# Side-chain swaps in a nanobody directed at OsmC

Target, osmotically inducible protein OsmC from Bacteroidota: MEQIIKVSAVTGTEPYATRVTAANHQLVLDEPATSGGKDLGATPSQTLCAALASCIGITLRMYANRKEWDTGDIAVEVELDRSGTTPVFTIGLSYSKPLSQEMVDRLQVIAGKCPVHKLLHHGNTFRYQ

Starting nanobody (VHH): QVQLQESGGGLVQAGESLRLSCAASGGTFSRYIMGWFRQAPGKEREFVASIGRFGAPIYAMDFVKGRFTISRDNSKNTLYLQMNSLKPEDTAVYYCAADLKYPSVADEDSYDYWGQGTQVTVSS

A model of the two together, with the target as the first chain:
Amino acid sequence: MEQIIKVSAVTGTEPYATRVTAANHQLVLDEPATSGGKDLGATPSQTLCAALASCIGITLRMYANRKEWDTGDIAVEVELDRSGTTPVFTIGLSYSKPLSQEMVDRLQVIAGKCPVHKLLHHGNTFRYQ
Amino acid sequence: QVQLQESGGGLVQAGESLRLSCAASGGTFSRYIMGWFRQAPGKEREFVASIGRFGAPIYAMDFVKGRFTISRDNSKNTLYLQMNSLKPEDTAVYYCAADLKYPSVADEDSYDYWGQGTQVTVSS
């Protein structure tokens, strides 16, 4: 896994479309109209959930390929409930091919090992320069 | 506890489109992973597509390859199947299924609740 990851974001004077650059890739994030935005892209919170969901999907694909397990397609759904003092992520996994219970249980364990899942689970340090 | 009712079937010509609907009542539709299955005469019921609680679709690859689109509207408690470029081989009774209990979406035994089915007939 890459040790240092760099991303930049520019929010102009218009609410709230924000252009994000990650290496040679471009994204636009925004907020919904109910939050004063123009709904021109996913919100930052939705993008956090997408990072977790895709990290899990990629990790499961890599693991299944190494084990020569045929999962078919892997669907990952993430809900983030931040109504309480401690946010709760709820993760759903499903597969297009039949799997044994042992495979399902193992894939669930492996899902928790993806780098983004680990990052969200640990305490983090924030520095401003 | 949830009741499922399919609609939108009928007789169409090859190449035409149909949209199936599955109305849910008596349960919490937004909690369910939903699926469409079909059963042609003399054949076993087979998986067509599934959709997660938040819209993640999985399709059966062999025969729905870009022709079918599954969707859901949680505000209307309704599941949809848009079927384009229909072929005589698509003739079947189509069933919606709800409440995936086991994560293999193509296994009919993974779903707790089923509709009565709607007939789709595609003439050549």
């Amino acid at each position: 896994m890459e040790q240092i990851i760099k991303v930049s974001a520019v929010t102009g004077t218009e609410p709230y479309a924000t252009r994000v650059t990650a290496a040679n890739h471009q994204l636009v994030l925004d907020e919904p109209a109910t939050s004063g935005g123009k709904d021109l892209g996913a919100t930052p919170s939705q993008t956090l959930c997408a990072a977790l969901a895709s990290c899990i999907g990629i990790t499961l694909r890599m693991y299944a390929n190494r084990k020569e397990w045929d999962t078919g397609d892997i669907a990952v759904e993430v809900e983030l409930d931040r109504s309480g003092t401690t946010p709760v992520f709820t993760i759903g996994l499903s597969y297009s091919k039949p799997l044994s219970q042992e495979m399902v249980d193992r894939l669930q364990v492996i899902a928790g090992k993806c780098p983004v899942h680990k990052l969200l689970h640990h305490g983090n340090t924030f520095r401003y320069q | 506890q949830v009741q499922l009712q399919e609609s939108g079937g009928g007789l169409v010509q090859a190449g035409e489109s149909l949209r199936l609907s599955c109305a849910a009542s008596g349960g919490t539709f937004s909690r369910y992973i939903m699926g469409w299955f079909r059963q042609a005469p003399g054949k076993e019921r087979e998986f067509v597509a599934s959709i997660g609680r938040f819209g993640a679709p999985i399709y059966a690859m062999d025969f729905v390859k870009g022709r079918f689109t599954i969707s859901r509207d949680n505000s209307k408690n309704t599941l949809y199947l848009q079927m384009n470029s229909l072929k005589p081989e698509d003739t079947a009774v189509y069933y919606c299924a709800a409440d995936l209990k086991y994560p293999s979406v193509a296994d009919e035994d993974s779903y707790d609740y089923w509709g009565q089915g709607t007939q789709v007939t595609v003439s050549s």

The site comprised target strand residues Ala75, Glu77 to Glu79 and Gly92 to Tyr95, loop residues Asp73 and Ser96 to Ser100, and helix residues Gln101 and Val104. The nanobody met it with CDR2 around target Glu77 and CDR3 between target Ser94 and the helix. All structures and binding outcomes were computed predictions, not measurements. Numbering runs sequentially along each chain, without an antibody scheme, and all swaps were in the binder.

Step 1. P103N and S104H replaced a proline that lay against target Ser94, Tyr95 and Val104, and a serine that hydrogen-bonded to the backbone of target Lys97 and Leu99. The predicted outcome for binding was a large decline. No reliable pose emerged. Losing the rigid ring and small hydroxyl group may have unsettled CDR3 in this design, but neither swap was isolated.

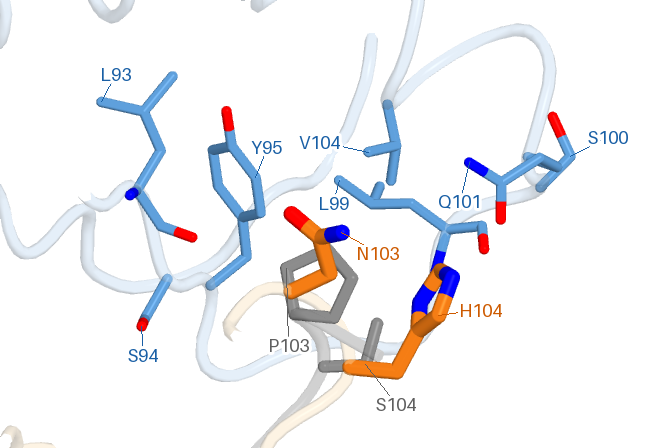
P103N and S104H near target Tyr95, Leu99 and Val104, with old side chains gray, new ones orange and target residues blue. Here and below, any dashes link polar atoms that lie close in one sampled model; some don't hold up in repeat predictions, and the text doesn't count them.

Step 2. R53H, A56N, Y102N and P103F changed both loops. Binder Arg53 and Ala56 had hydrogen-bonded through their backbones to target Glu77, Tyr102 had bonded to the target backbone from Leu99 to Gln101, and Pro103 had paired backbones with target Tyr95. The computed verdict was greatly reduced binding. The binder could not be placed with confidence, perhaps because several anchors changed at once.

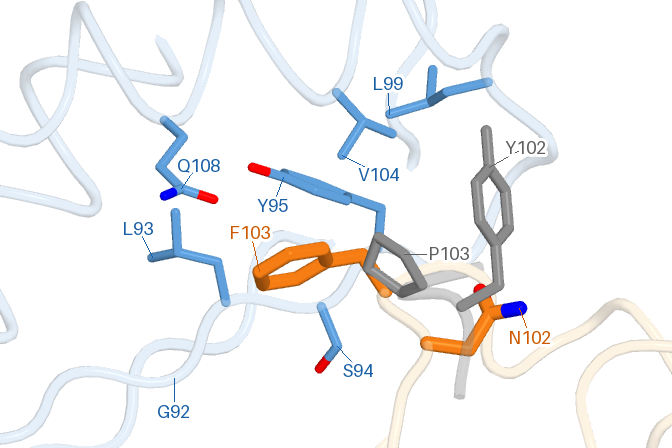
P103F and Y102N, laid onto the earlier pose, near target Tyr95, Leu99 and Val104.

Step 3. G55A and I58L altered a CDR2 glycine whose backbone bonded to target Glu77 and an isoleucine resting on target Asp73, Ala75 and Ser96. Benchmarked against the starting design, the variant ranked higher for predicted binding, and both swaps were kept. Ala55 made no lasting contact, and Leu58 only grazed target Asp73, Ala75 and Ser94. The benefit may have been indirect, since binder Arg53, Tyr59 and Tyr102 gained packing against target Glu77, Ser96 and Leu99, respectively.

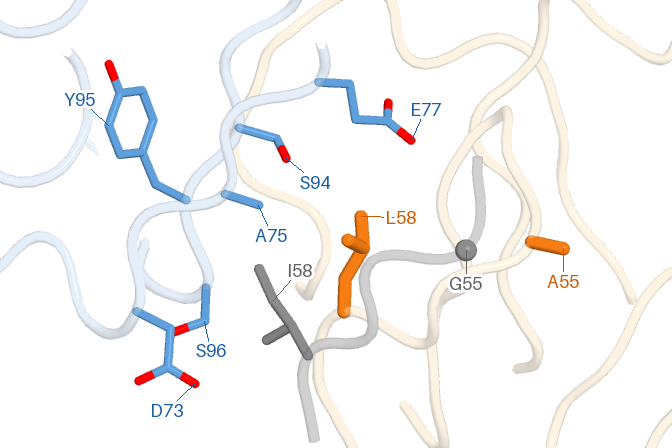
I58L and G55A near target Asp73, Ala75, Glu77 and Ser94.

Step 4. R53A, F54T, Y102N and P103I replaced an arginine salt-bridged to target Glu77, a phenyl ring lying along target Glu77 to Glu79, and two CDR3 residues touching target Val104. Predicted binding declined steeply, and no dependable pose was found. The loss of two aromatic rings and a charge pair was a plausible cause.

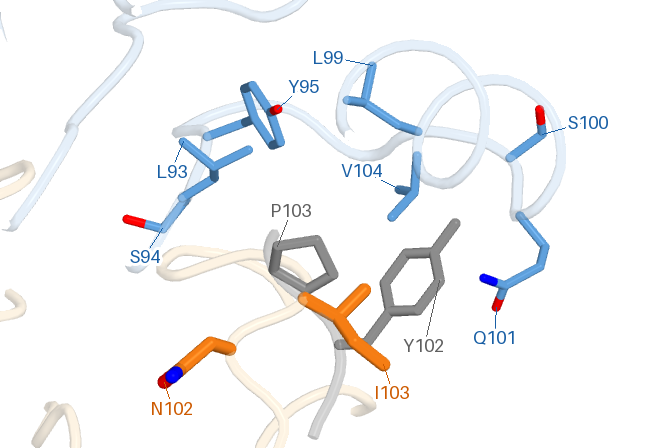
Y102N and P103I, laid onto the earlier pose, near target Tyr95, Gln101 and Val104.

Step 5. L58I, L100E, P103N and S110E were combined. Binder Leu58 and Leu100 had brushed target Ser94, Pro103 had paired with target Tyr95, and Ser110 had no regular partner. The verdict was much weaker modelled binding. With no trustworthy pose, the contacts could not explain the loss, although added glutamates might suit this partly acidic site poorly.

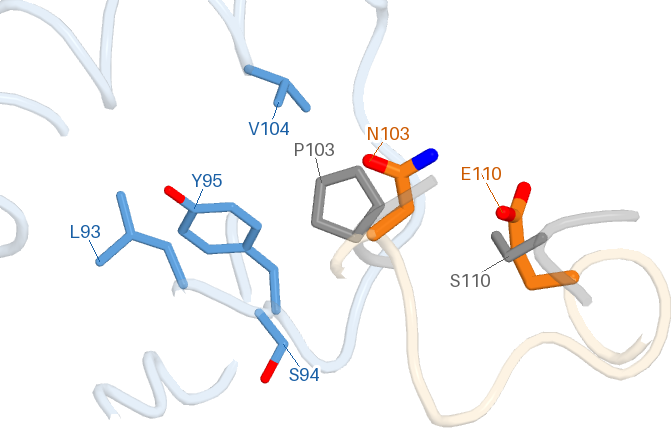
P103N and S110E, shown with target Leu93 to Tyr95 and Val104.

Step 6. G52L, F54A, L100Y and S104N came next. Binder Gly52 and Leu100 had made only glancing contacts, whereas Phe54 covered target Glu77 to Glu79 and Ser104 bonded to target Lys97 and Leu99. Against the best design so far, the variant ranked lower for predicted binding. Leu52 packed against target Glu77, and Asn104 met target Pro98 and Leu99, but Ala54 scarcely reached the target and Tyr100 had no stable contact. Losing the phenyl ring may have outweighed the gains.

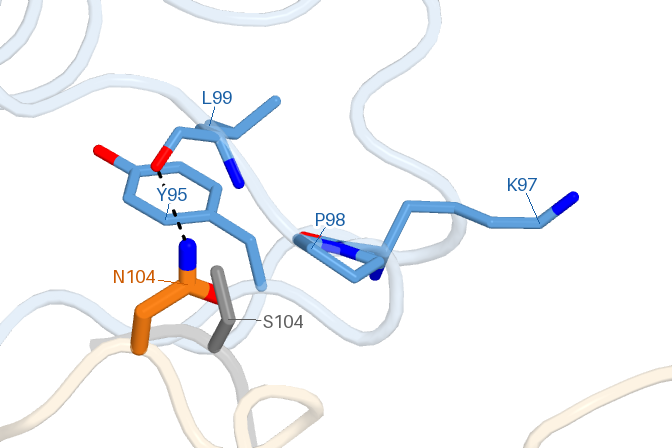
S104N near target Lys97, Pro98 and Leu99.

Step 7. R53Y, Y102L, S104G and V105A replaced the arginine paired with target Glu77, two hydroxyl-bearing residues bonded to the target backbone around Leu99, and a valine whose backbone paired with target Tyr95. The computed outcome was a large decline in binding. No pose was convincing, possibly because leucine and glycine could not supply the lost side-chain hydrogen bonds, nor tyrosine the charge.

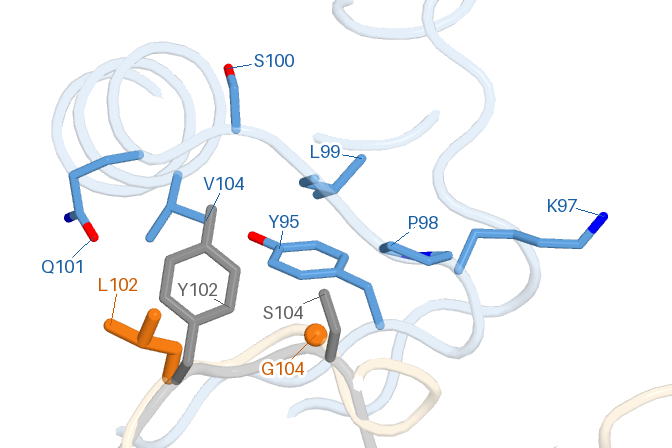
Y102L and S104G near target Lys97 to Gln101.

Step 8. P103N alone replaced the proline lying against target Ser94, Tyr95 and Val104. The predicted verdict was reduced binding. Asn103 merely skimmed target Leu93 to Tyr95, without the backbone bond to Tyr95, and binder Tyr102 lost its bonds to target Leu99 and Ser100. In this pose, proline probably held its neighbour in position.

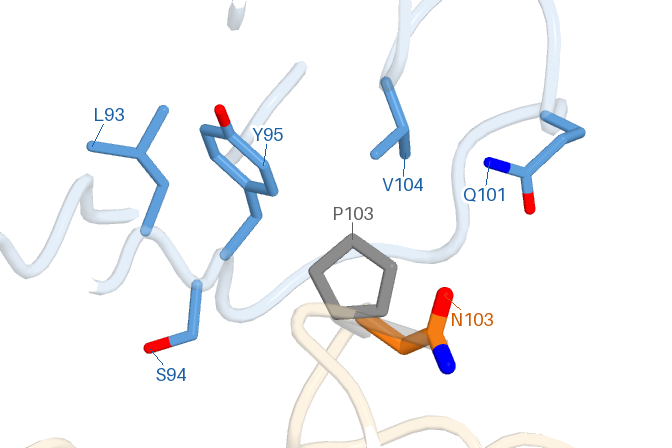
P103N near target Leu93 to Tyr95, Gln101 and Val104.

Step 9. R53W replaced the arginine that met target Glu77 through packing, a backbone hydrogen bond and a salt bridge. The variant ranked far below the best design so far for predicted binding and had no reliable placement. A bulky, neutral indole probably fitted poorly where a flexible cation had met the carboxylate.

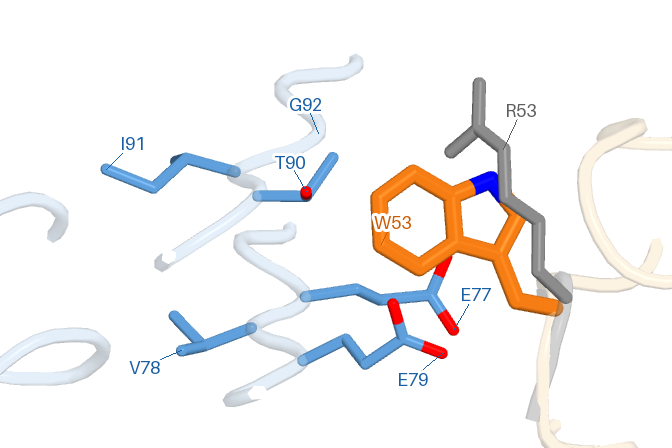
R53W near target Glu77 to Glu79 and Thr90 to Gly92.

Step 10. G52L, A55D, P57V and S104H were made together. Binder Gly52 had grazed target Glu77, Ala55 and Pro57 had no lasting contacts, and Ser104 had bonded to target Lys97 and Leu99. The outcome for predicted binding was an improvement, and all four were kept. The pose shifted: Leu52 packed against target Glu77 and Ser94, the Asp55 and Ala56 backbones bonded to target Glu77, and His104 bonded to target Gln101 while touching target Val104. Binder Tyr102 now faced the target strands, Arg53 lost its salt bridge, and Val57 had no steady partner. The new arrangement probably explained the gain, though no single swap could be credited.

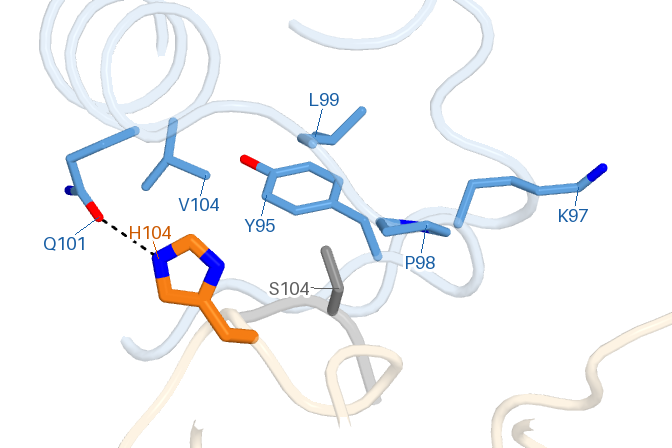
S104H near target Lys97, Leu99, Gln101 and Val104.

Step 11. Y102D replaced the tyrosine that now hydrogen-bonded to target Glu77 and lay against target Glu77, Gly92 and Leu93. The computed verdict was sharply reduced binding. Asp102 held no stable contact, and binder His104 lost its bond to target Gln101. Aspartate was probably too short to span the strands and may have been repelled by the target glutamate.

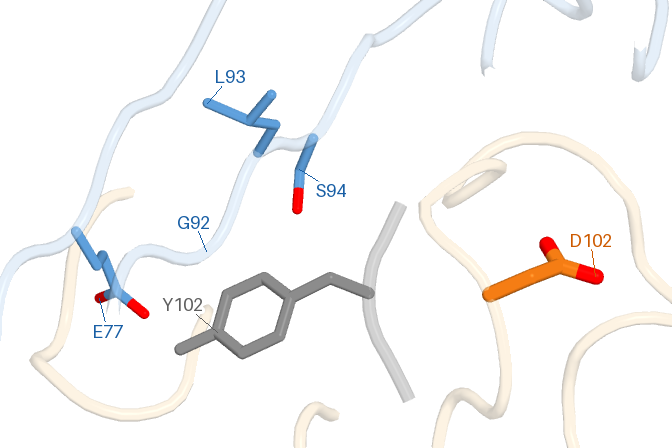
Y102D near target Glu77, Gly92 and Leu93.

Step 12. Y59N and Y102L replaced one tyrosine that brushed target Ser96 and another that spanned target Glu77, Gly92 and Leu93. Compared with the best design so far, the variant ranked lower for predicted binding. Asn59 kept the light touch, while Leu102 packed only against target Gly92, and the binder backbone at 55 and 56 lost its bonds to target Glu77. Leucine seemed only a partial substitute for the ring and hydroxyl at 102, although Y59N may have contributed.

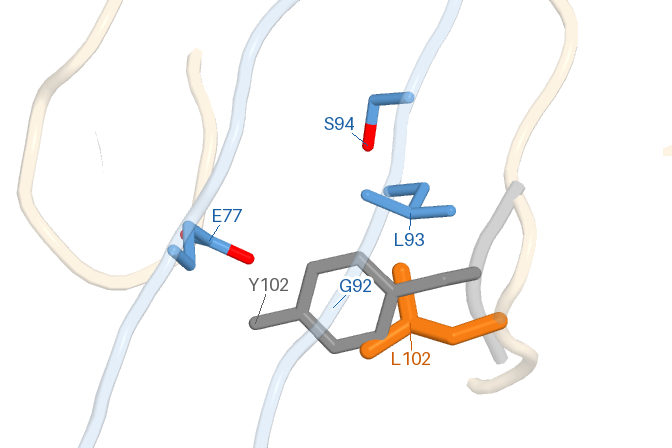
Y102L near target Glu77 and Gly92 to Ser94.

Step 13. P103L replaced the proline resting on target Tyr95 and Val104. Modelled binding declined. Leu103 made only faint contact with target Leu93 to Tyr95, and binder His104 lost its bond to target Gln101, suggesting that the larger side chain displaced the loop.

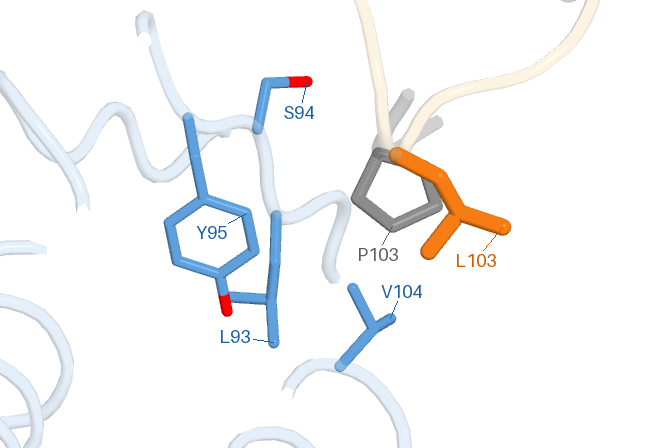
P103L near target Leu93 to Tyr95 and Val104.

Step 14. L58I restored the original residue where leucine now covered target Asp73, Ala75 and Ser94 to Ser96. The verdict was far weaker predicted binding. Ile58 only grazed target Asp73, Ala75 and Ser96, and the pose shifted. The binder backbone at 55 and 56 lost its bonds to target Glu77, although the Arg53 salt bridge returned. Isoleucine branches closer to the backbone, which probably spoiled the fit.

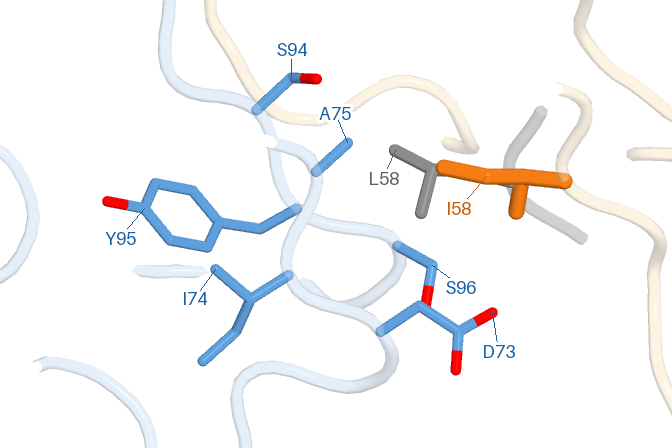
L58I near target Asp73, Ala75 and Ser94 to Ser96.

Step 15. A56G, L58F, Y102V and P103T changed the alanine and tyrosine touching target Glu77, the leucine over target Ala75 and the proline on target Tyr95. The variant ranked below the best design so far for computed binding. Phe58 covered less of the site, and Gly56 lost steady contact. Val102 and Thr103 made backbone bonds to target Ser94 and Tyr95, respectively, which apparently did not offset the reduced contact with target Glu77.

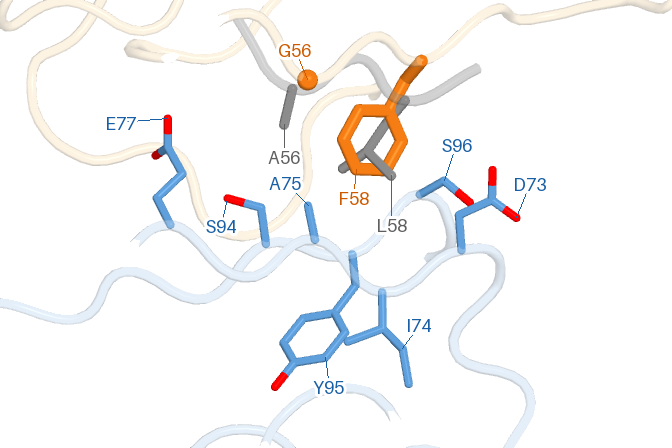
L58F and A56G near target Asp73, Ala75, Glu77 and Ser96.

Step 16. P103N was tried again, on a proline that now touched target Tyr95 and Val104 without a backbone bond. The predicted outcome was improved binding, and the swap was kept. Asn103 paired backbones with target Leu93 and retained contact with target Val104, while binder His104 gained packing against target Gln101. Unlike proline, asparagine has a backbone NH, which the shifted pose may have put to use. That would explain the contrast with step 8.

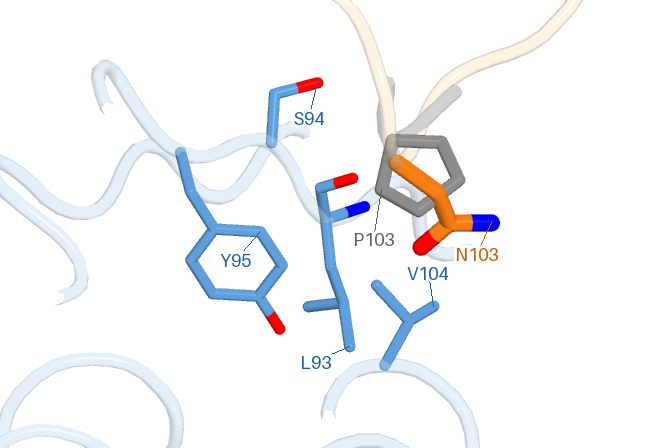
P103N near target Leu93 to Tyr95 and Val104.

Step 17. D55R, L58W, Y59K and V105I were combined. Binder Asp55 had bonded through its backbone to target Glu77, Leu58 had covered the patch around target Ala75, Tyr59 had brushed target Ser96, and Val105 had rested on target Ser94. The computed verdict was greatly reduced binding, with no credible pose. Tryptophan may have been too large at 58, but its effect was not isolated.

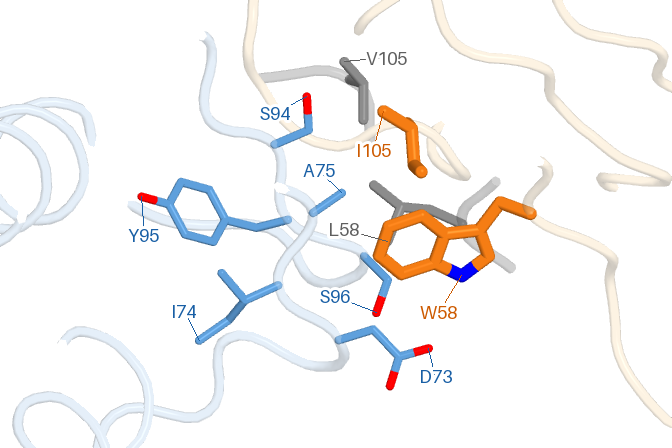
L58W and V105I near target Asp73, Ala75 and Ser94 to Ser96.

The best design overall came from step 16 and carried G52L, G55D, P57V, I58L, P103N and S104H. It ranked far above the start for predicted binding, with a confidently modelled interface.

Final sequence: QVQLQESGGGLVQAGESLRLSCAASGGTFSRYIMGWFRQAPGKEREFVASILRFDAVLYAMDFVKGRFTISRDNSKNTLYLQMNSLKPEDTAVYYCAADLKYNHVADEDSYDYWGQGTQVTVSS

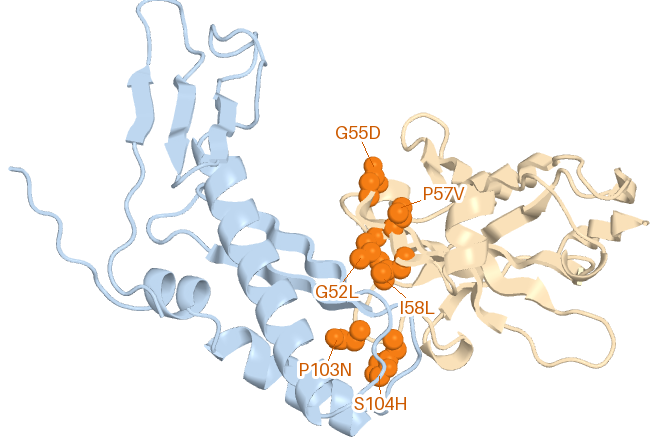
The final complex, with the target pale blue, the binder pale orange and side chains that differ from the start as orange spheres.

The predictions favored a binder that surrounded target Glu77 with backbone hydrogen bonds from positions 53 to 56, supported by Leu52 and the Phe54 ring. Arginine was preferred to tryptophan at 53, although its salt bridge was absent from the best design. The clearest side-chain preferences were leucine at 58, across target Asp73, Ala75 and Ser94 to Ser96, and tyrosine at 102, bridging target Glu77, Gly92 and Leu93. In the final pose, Asn103 paired with the target strand and His104 reached the helix. Binder Val105, Ala106 and framework Phe47 added packing, and framework Lys65 formed a salt bridge with target Asp73.

The predictions disfavored isoleucine at 58 in that pose, leucine at 103, and every variant that removed Tyr102, including the lone swap to aspartate. Asparagine at 103 helped only after the pose had shifted, so a swap rejected in one arrangement was worth retesting in another.